Interviewer: The target is a TIGR03067 domain-containing protein from Gemmata: MVRFALLGSLVLALVSHAWAEDKKDMPKELVPFQGTWKVVKAEVKGEAVLEKDFAAGRFIFEGTKVTVIEDEKSKPDVGTFAVSNEKEPFTIDLVQPDDKALGIYKFDKDGKLTMCFATGKDATRPKEFDGKNAALLVLEKVKK

The starting binder is a nanobody, numbered sequentially along its chain: EVQLVESGGGLVQAGGSLRLSCVASGISISMSRMAWYRQPPGNERDWVATIGFLFSSYADSVKGRFTVSRDNAKNTLYLQMNSLEPEDTATYYCWDNFYKIWGQGTLVTVSS

Computed backbone of the complex, before any changes:
């Protein structure tokens, strides 16, 4: 954020500018993600994942931050996320200092989020919502 | 009935490479948080690397040299170890955080 120091008694424009920038800090394409989402369906390598293996799964999006919870007792993975919704399939990247997950996403008419992430070494971003060579997740937003 | 079995350890020269395997049976590892630990001779077990559902993380001492991965079709966790140093000498253990089980370990000895 750039601060302007003006000689004189009036700094009203700087205050108004700062407030406007705070309201615009989060890219609009991230807004639909904000909140806590629980995993309600998962498929990996073409096989459905049993409910007991995904039941604790949560994704928490807060601003540009993402927290991935895999089970109740493990330390959550914390990173950032970015999306692109300019061309289908829409993309989502989850980023940590030493790793990233490249995926695609869609929202359905019921408000569920479907994400598909590359799995395995040297995997490339999925081009379709297919769990055959990827992890396919369906999530519901957790209410209040 | 539920087991993790490590293999691939052995004697290797400094600068060399090894790939360790951990085969899981009786459980699916496809969404499990799993880790590699190592126990140098006469020391406590130290964390080496973790693979979660989407992310991997590494101890500072192995970053850039070791890579954790998994093959869900084979229900197997891997540790690729490159640029090995004598200080990497240890028994390496596979850990599944969901089921709270250890493997039996595989010995890696890095000489000179």
């Amino acid at each position: 954020m750039v601060r302007f120091a003006l000689l004189g008694s009036l700094v009203l424009a700087l205050v108004s500018h700062a407030w406007a920038e705070d309201k615009k800090d989060m890219p609009k394409e991230l807004v639909p993600f904000q909140g806590t989402w629980k995993v309600v369906k998962a498929e990996v390598k073409g096989e459905a994942v049993l409910e007991k293996d995904f039941a604790a799964g949560r994704f928490i999006f807060e601003g540009t931050k993402v927290t991935v919870i895999e089970d109740e007792k493990s330390k959550p993975d914390v990173g950032t996320f970015a999306v692109s919704n300019e061309k289908e399939p829409f993309t989502i990247d989850l980023v940590q200092p030493d790793d990233k997950a490249l995926g695609i996403y869609k929202f359905d008419k019921d408000g569920k989020l479907t994400m598909c992430f590359a799995t395995g070494k040297d995997a490339t971003r999925p081009k379709e919502f297919d769990g055959k060579n990827a992890a396919l997740l369906v999530l519901e937003k957790v209410k209040k | 009935e539920v087991q993790l079995v490590e293999s691939g350890g052995g004697l290797v020269q400094a600068g060399g490479s090894l790939r360790l395997s951990c085969v899981a049976s009786g459980i699916s590892i496809s969404m499990s948080r799993m880790a590699w630990y190592r126990q140098p001779p006469g020391n406590e077990r130290d964390w080496v690397a973790t693979i979660g559902f989407l992310f991997s993380s590494y101890a500072d001492s192995v970053k850039g040299r070791f890579t954790v991965s998994r093959d869900n079709a084979k229900n197997t966790l891997y540790l690729q170890m490159n640029s090995l140093e004598p200080e990497d000498t240890a028994t390496y253990y596979c850990w599944d955080n969901f089921y709270k089980i250890w493997g039996q370990g595989t010995l890696v000895t890095v000489s000179s």

Where do they meet?

Designer: The binder's CDR2 lies against target strands bearing Phe59, Leu94, Phe117 and Leu137, while CDR1 and CDR3 reach polar loop residues such as Glu70 and Ser74. All structures and binding effects here are computed, not measured.

Interviewer: The first step mutates the binder with Phe55→Gly and Tyr99→Phe. Does that cost us any binding?

Designer: Yes, predicted binding falls, and no reliable pose emerges. Phe55 in CDR2 rests on the target's Asp77, Leu94, Gln96 and Asp99, while Tyr99 in CDR3 hydrogen-bonds to target Lys52. Losing either the ring or the hydroxyl could be responsible.

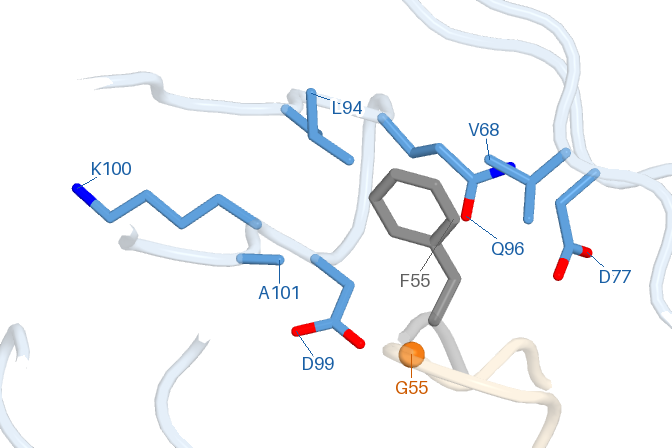
Phe55→Gly overlaid on the earlier pose near target Leu94 and Gln96, with the old side chain gray, the new orange and target residues blue. Dashes in these pictures mark polar contacts in a single prediction; the text goes by what most predictions agree on, which may be fewer bonds.

Interviewer: Do Ser30→Asn and Asn97→Asp do anything to binding?

Designer: Not really, the prediction is neutral. In CDR1, Ser30 only grazes target Val44, and Asn finds no lasting contact. In CDR3, Asp97 keeps Asn's hydrogen bond to target Ser74.

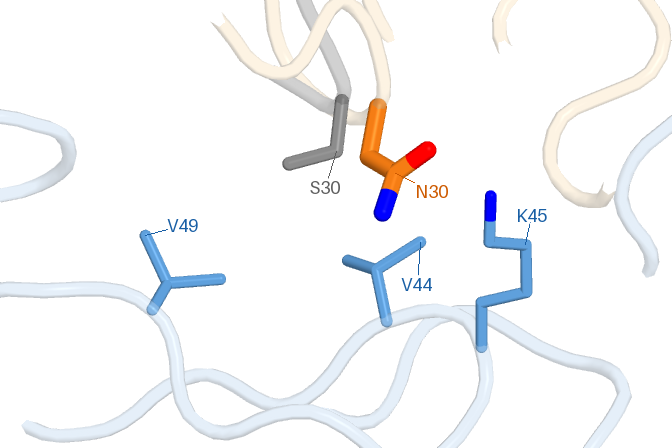
Ser30→Asn near target Val44, Lys45 and Val49.

Interviewer: Compared with the current lead, does Phe55→Trp improve binding?

Designer: Yes, modelled binding improves, and this becomes the lead. Trp keeps Phe's contacts, extends to target residues including Val66, Val68 and Val95, and hydrogen-bonds to the target's Leu94 backbone. The larger indole probably fills the pocket better, and it offers an NH that Phe lacks.

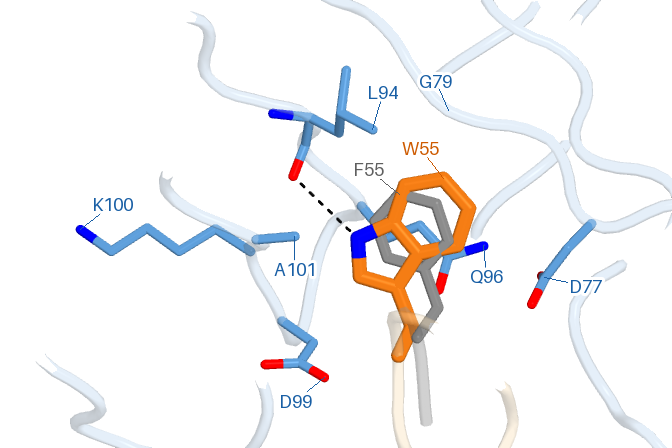
Phe55→Trp among target Asp77, Gly79, Leu94 and Gln96.

Interviewer: I only have budget for improvements. Does Ser56→Pro with Phe98→Leu qualify?

Designer: It doesn't; predicted binding drops sharply, leaving no trustworthy pose. Ser56 in CDR2 makes a backbone hydrogen bond to target Asp99, which proline, lacking an amide hydrogen, might disrupt. Phe98 in CDR3 only brushes target Lys52, Asp53 and Asp71, but its replacement may contribute too.

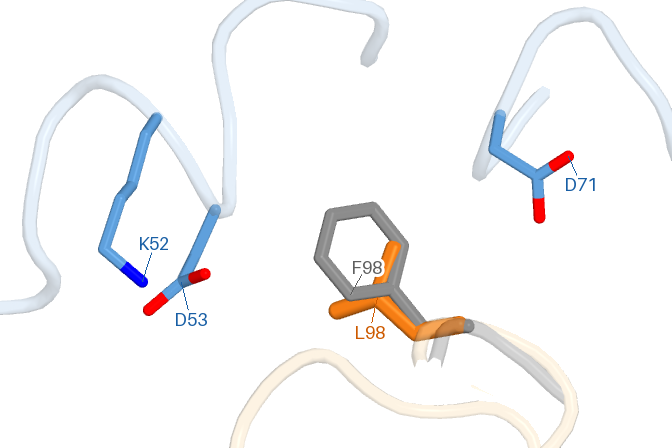
Phe98→Leu overlaid on the earlier pose near target Lys52, Asp53 and Asp71.

Interviewer: Do Asn97→Asp and Phe98→Lys cost us anything?

Designer: No, they bring a large predicted gain, and both carry forward. Asp97 now rests on target Ser74 and hydrogen-bonds to the target's Lys75 backbone. Lys98 lies against target Asp71, plausibly a better neighbor for an amine than for a phenyl ring. The binder's Lys100 also reaches the target's Lys73 backbone. This step can't divide the credit.

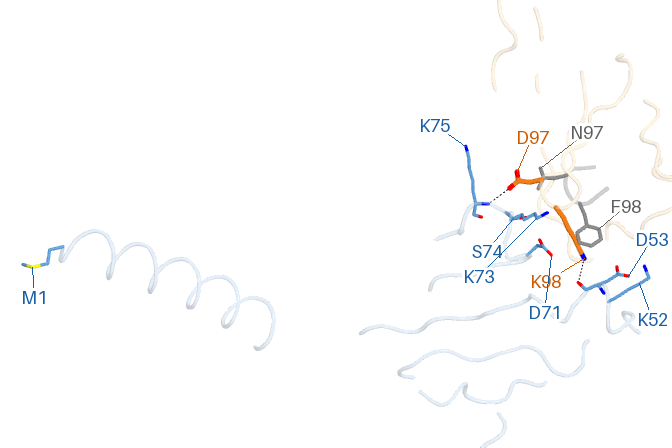
Asn97→Asp and Phe98→Lys beside target Asp71, Lys73, Ser74 and Lys75.

Interviewer: Do Phe53→Trp and Leu54→Asn affect binding at all?

Designer: Yes, they weaken it greatly in the prediction, and the pose becomes uncertain. In CDR2, Phe53 contacts target Phe59, Glu70 and Leu137, while Leu54 nestles among target Phe59, Val68, Leu94, Ala101 and Phe117. Trp may be too bulky, or Asn too polar for that oily patch.

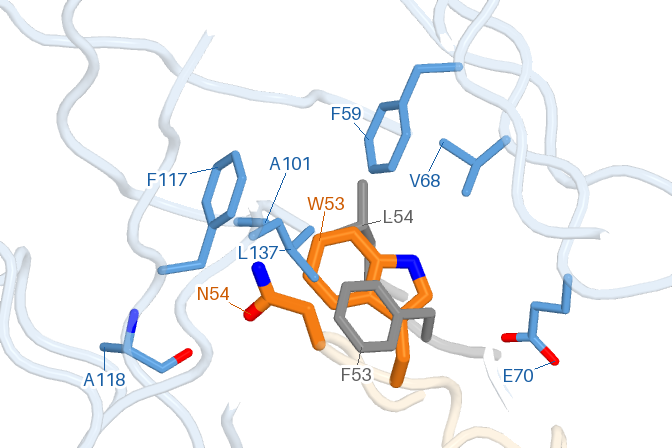
Phe53→Trp and Leu54→Asn near target Phe59, Phe117 and Leu137.

Interviewer: Does Ser56→Thr bind better than the current lead?

Designer: No, computed binding is on a par. Thr keeps the backbone bond to target Asp99 and adds another hydrogen bond to it. Elsewhere, binder Met31 gains target Asp53 while binder Phe53 loses target Phe59. The lead keeps Ser.

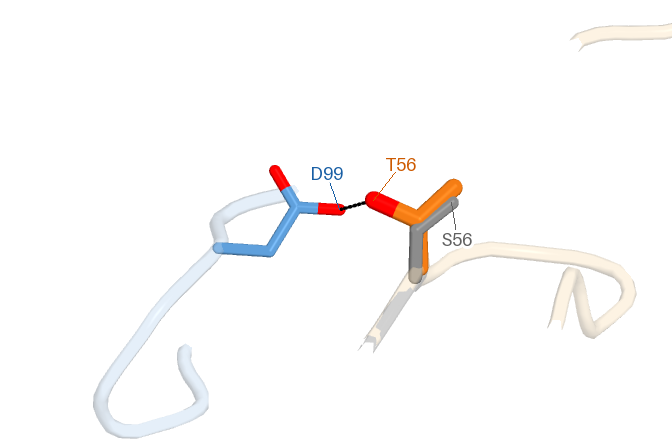
Ser56→Thr beside target Asp99.

Interviewer: Does Asp97→Gln earn a place in my budget?

Designer: It doesn't; predicted binding is flat, so Asp stays. Gln makes the same contact with target Ser74 and the same bond to the target's Lys75 backbone, suggesting that negative charge is dispensable here.

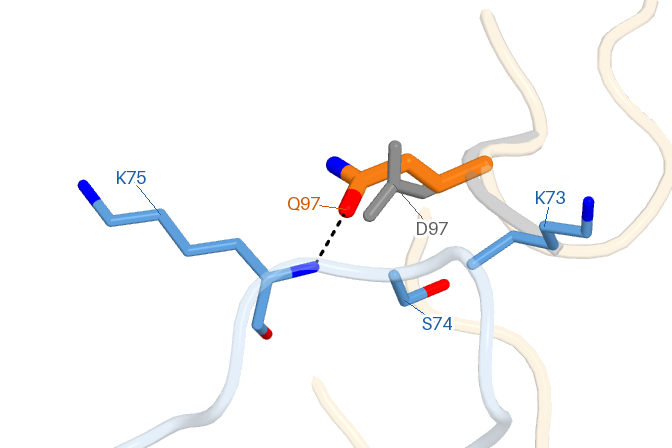
Asp97→Gln beside target Lys73, Ser74 and Lys75.

Interviewer: Is there a cost to Met31→Arg with Asp97→Tyr?

Designer: Yes, a heavy predicted loss, with no dependable pose. Met31 in CDR1 lies on target Val49 and Phe54, a hydrophobic surface that may not suit a charge. Tyr97 could also crowd the target's Ser74 loop. Either might explain it.

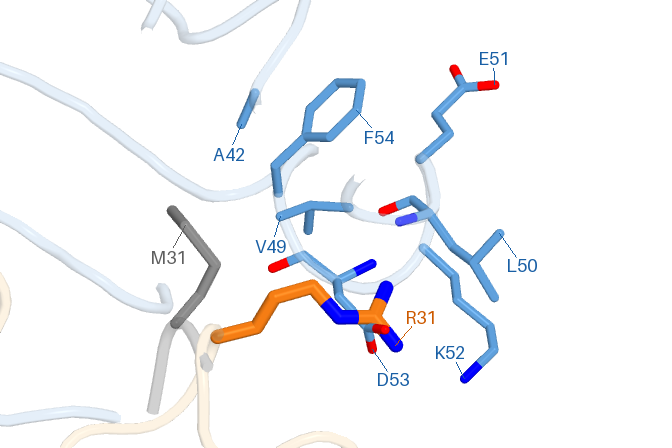
Met31→Arg overlaid on the earlier pose near target Val49, Asp53 and Phe54.

Interviewer: What about Met31→Phe with Trp55→Thr? Any effect?

Designer: Yes, modelled binding weakens. Phe31 keeps target Phe54 and trades target Val49 for Gly57 and Glu70. Thr55 hydrogen-bonds to target Gln96 and touches Asp99 and Lys100, but leaves most of Trp's pocket empty. Binder Leu54 also loses target Val68 and Leu94. Despite new contacts elsewhere, lost packing is the likely cause, though neither mutation is isolated.

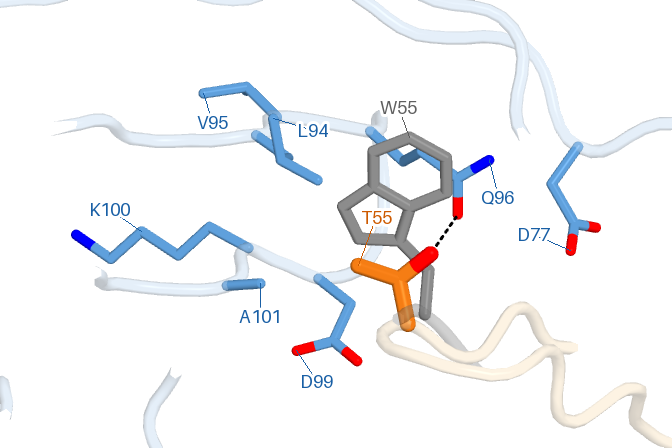
Trp55→Thr near target Leu94, Gln96, Asp99 and Lys100.

Interviewer: Against the current lead, is Ser28→Arg an improvement?

Designer: Yes, predicted binding improves, and we keep it. Ser28 in CDR1 scarcely reaches target Asp53, whereas the long, positive Arg forms a salt bridge with target Glu47. That pairing probably drives the gain, alongside added packing of binder Arg33 on target Glu70 and binder Phe53 on target Ala135.

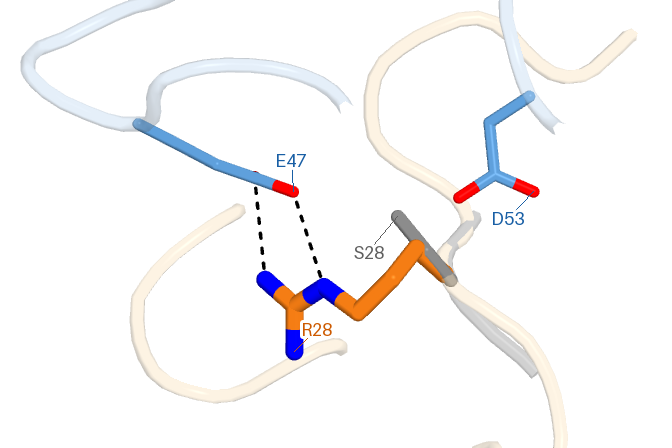
Ser28→Arg near target Glu47 and Asp53.

Interviewer: With only improvements funded, does Ser56→Glu qualify?

Designer: It doesn't; expected binding is level, and Ser stays. Binder Arg33 slips off target Glu70, but the backbone bond to target Asp99 survives. Since Ser, Thr and Glu all fare alike, the main chain seems to matter most here.

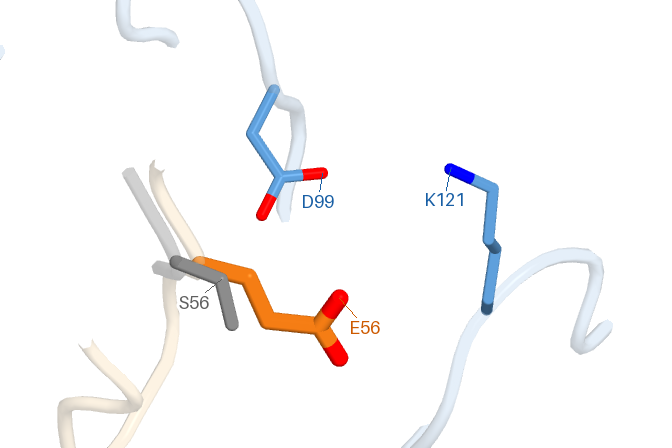
Ser56→Glu near target Asp99 and Lys121.

Interviewer: Does Arg33→Trp cost us binding?

Designer: Yes, the prediction shows a loss. Arg33 in CDR1 touches target Glu70, Ser74 and Lys75 and forms a salt bridge with target Asp77. Trp has only a backbone hydrogen bond to Glu70. Arg's reach and charge apparently outweigh any repulsion from the target's nearby Lys75.

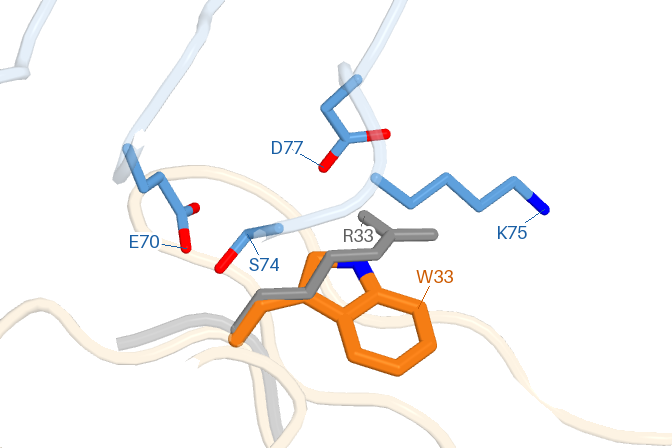
Arg33→Trp near target Glu70, Ser74, Lys75 and Asp77.

Interviewer: Does Asp97→Asn do anything?

Designer: Yes, it weakens predicted binding greatly. Asn hydrogen-bonds to target Ser74 but loses the Lys75 backbone. Binder Arg33 also lets go of target Ser74 and Lys75, and binder Lys98 loses the salt bridge it makes in the lead with target Asp71. Neutral Gln is tolerated, so charge alone can't explain this. The Lys75 bond may anchor its neighbors, which fits the neutral earlier step where Asp97 lacks it.

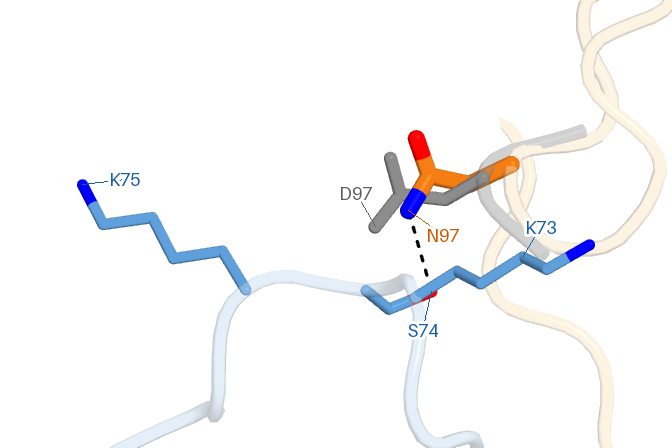
Asp97→Asn beside target Lys73, Ser74 and Lys75.

Interviewer: Does Leu54→Tyr improve on the current lead?

Designer: No, computed binding declines steeply, and no convincing pose remains. Leu fits among target Phe59, Leu94, Ala101 and Phe117. That hydrophobic space probably can't accommodate a larger ring tipped with a hydroxyl.

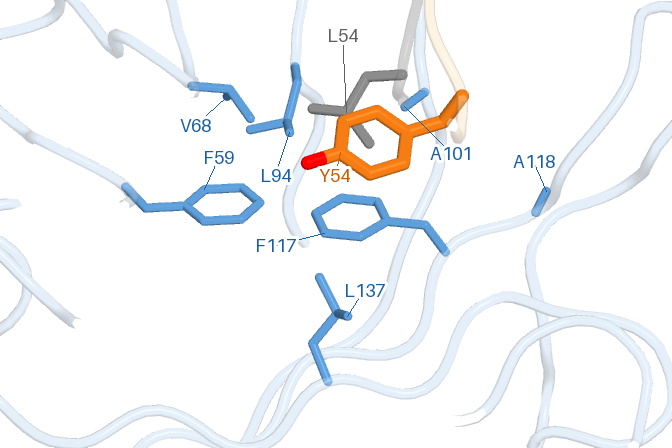
Leu54→Tyr among target Phe59, Leu94, Ala101 and Phe117.

Interviewer: Does Ser32→Ala with Phe53→Leu make the budget?

Designer: It does; predicted binding goes up, and both join the lead. Ser32 in CDR1 only skims target Glu70, and Ala has no persistent contact. Leu53 keeps target Phe59 and Leu137 but gives up Ala135 and Glu70, including the backbone bond. Binder Arg33 loses Glu70 too. The contacts don't explain this gain, and neither mutation can claim it alone.

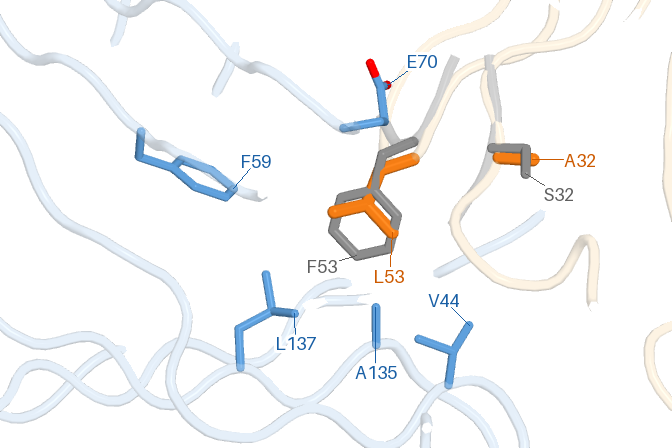
Ser32→Ala and Phe53→Leu near target Phe59, Glu70 and Leu137.

Interviewer: Do we lose anything with Lys98→Gln?

Designer: No, modelled binding holds, though the lead keeps Lys. Gln still lies against target Asp71, exchanging the salt bridge for a backbone hydrogen bond to target Ser74, while binder Arg33 regains target Glu70. A long polar side chain seems sufficient.

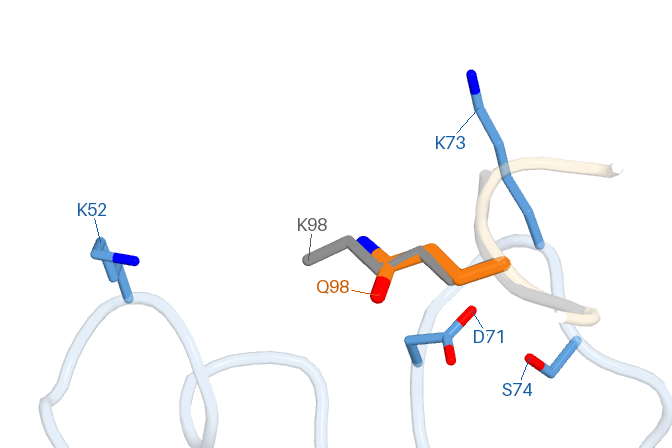
Lys98→Gln near target Asp71, Lys73 and Ser74.

Interviewer: Do Ser30→Arg and Lys98→Phe change binding?

Designer: Yes, they weaken it severely in the prediction. In the lead, Ser30 touches target Val44 and hydrogen-bonds to Glu47; Arg makes that a salt bridge and adds target Val49. Phe98 lies along target Asp71, Glu72 and Lys73 without Lys's salt bridge, and binder Leu54 loses target Leu94. A nonpolar ring on that charged loop is a plausible cause, but Arg30 could share the blame.

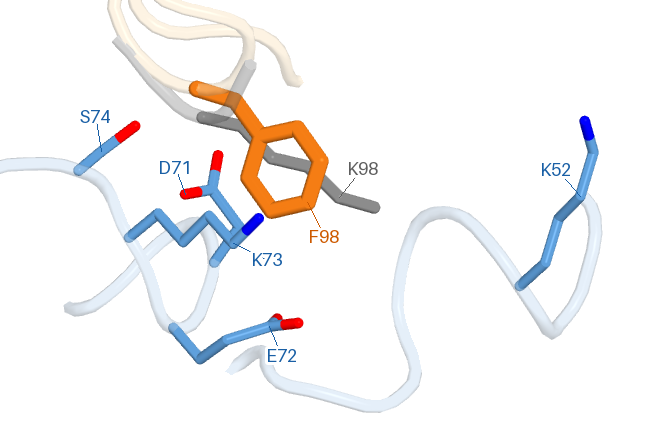
Lys98→Phe near target Asp71, Glu72 and Lys73.

Interviewer: Which design comes out best overall?

Designer: The one carrying Ser28→Arg, Ser32→Ala, Phe53→Leu, Phe55→Trp, Asn97→Asp and Phe98→Lys. It is predicted to bind far better than the start, with a confidently modelled interface.

Its sequence is: EVQLVESGGGLVQAGGSLRLSCVASGIRISMARMAWYRQPPGNERDWVATIGLLWSSYADSVKGRFTVSRDNAKNTLYLQMNSLEPEDTATYYCWDDKYKIWGQGTLVTVSS

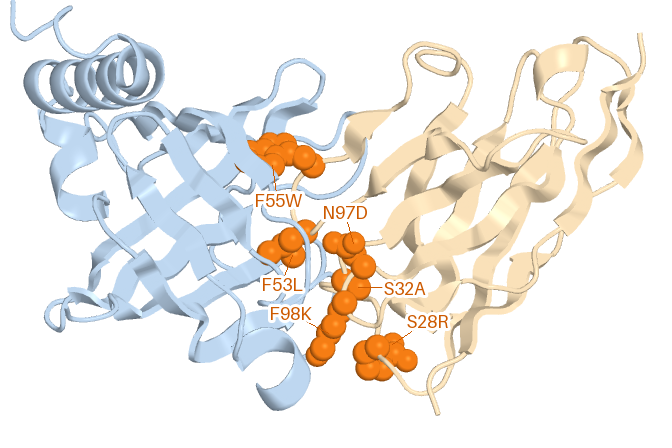
The final complex, with the target pale blue, the binder pale orange and side chains that differ from the start as orange spheres.

Interviewer: So what does this target want from a binder?

Designer: The predictions favor a hydrophobic CDR2 core: Trp55 filling the pocket around target Leu94, Leu54 against target Phe59 and Phe117, and Leu53 on target Phe59 and Leu137. Position 56 accepts several polar side chains that preserve its backbone bond to target Asp99. In CDR1, Met31 covers target Val49 and Phe54.

Around that core, they favor polar partners: Arg28 for target Glu47, Arg33 by target Lys75, Asp or Gln at 97 for that same residue's backbone, and Lys or Gln at 98 for target Asp71. Framework Lys63 keeps its salt bridge with target Asp98.

They argue against Tyr54, Trp33 and, once the CDR3 contacts are established, Asn97. Small residues at 55, Pro56, Trp53, Asn54, Arg30, Arg31, Tyr97, and Leu or Phe at 98 also look risky, though those losses all come from paired mutations.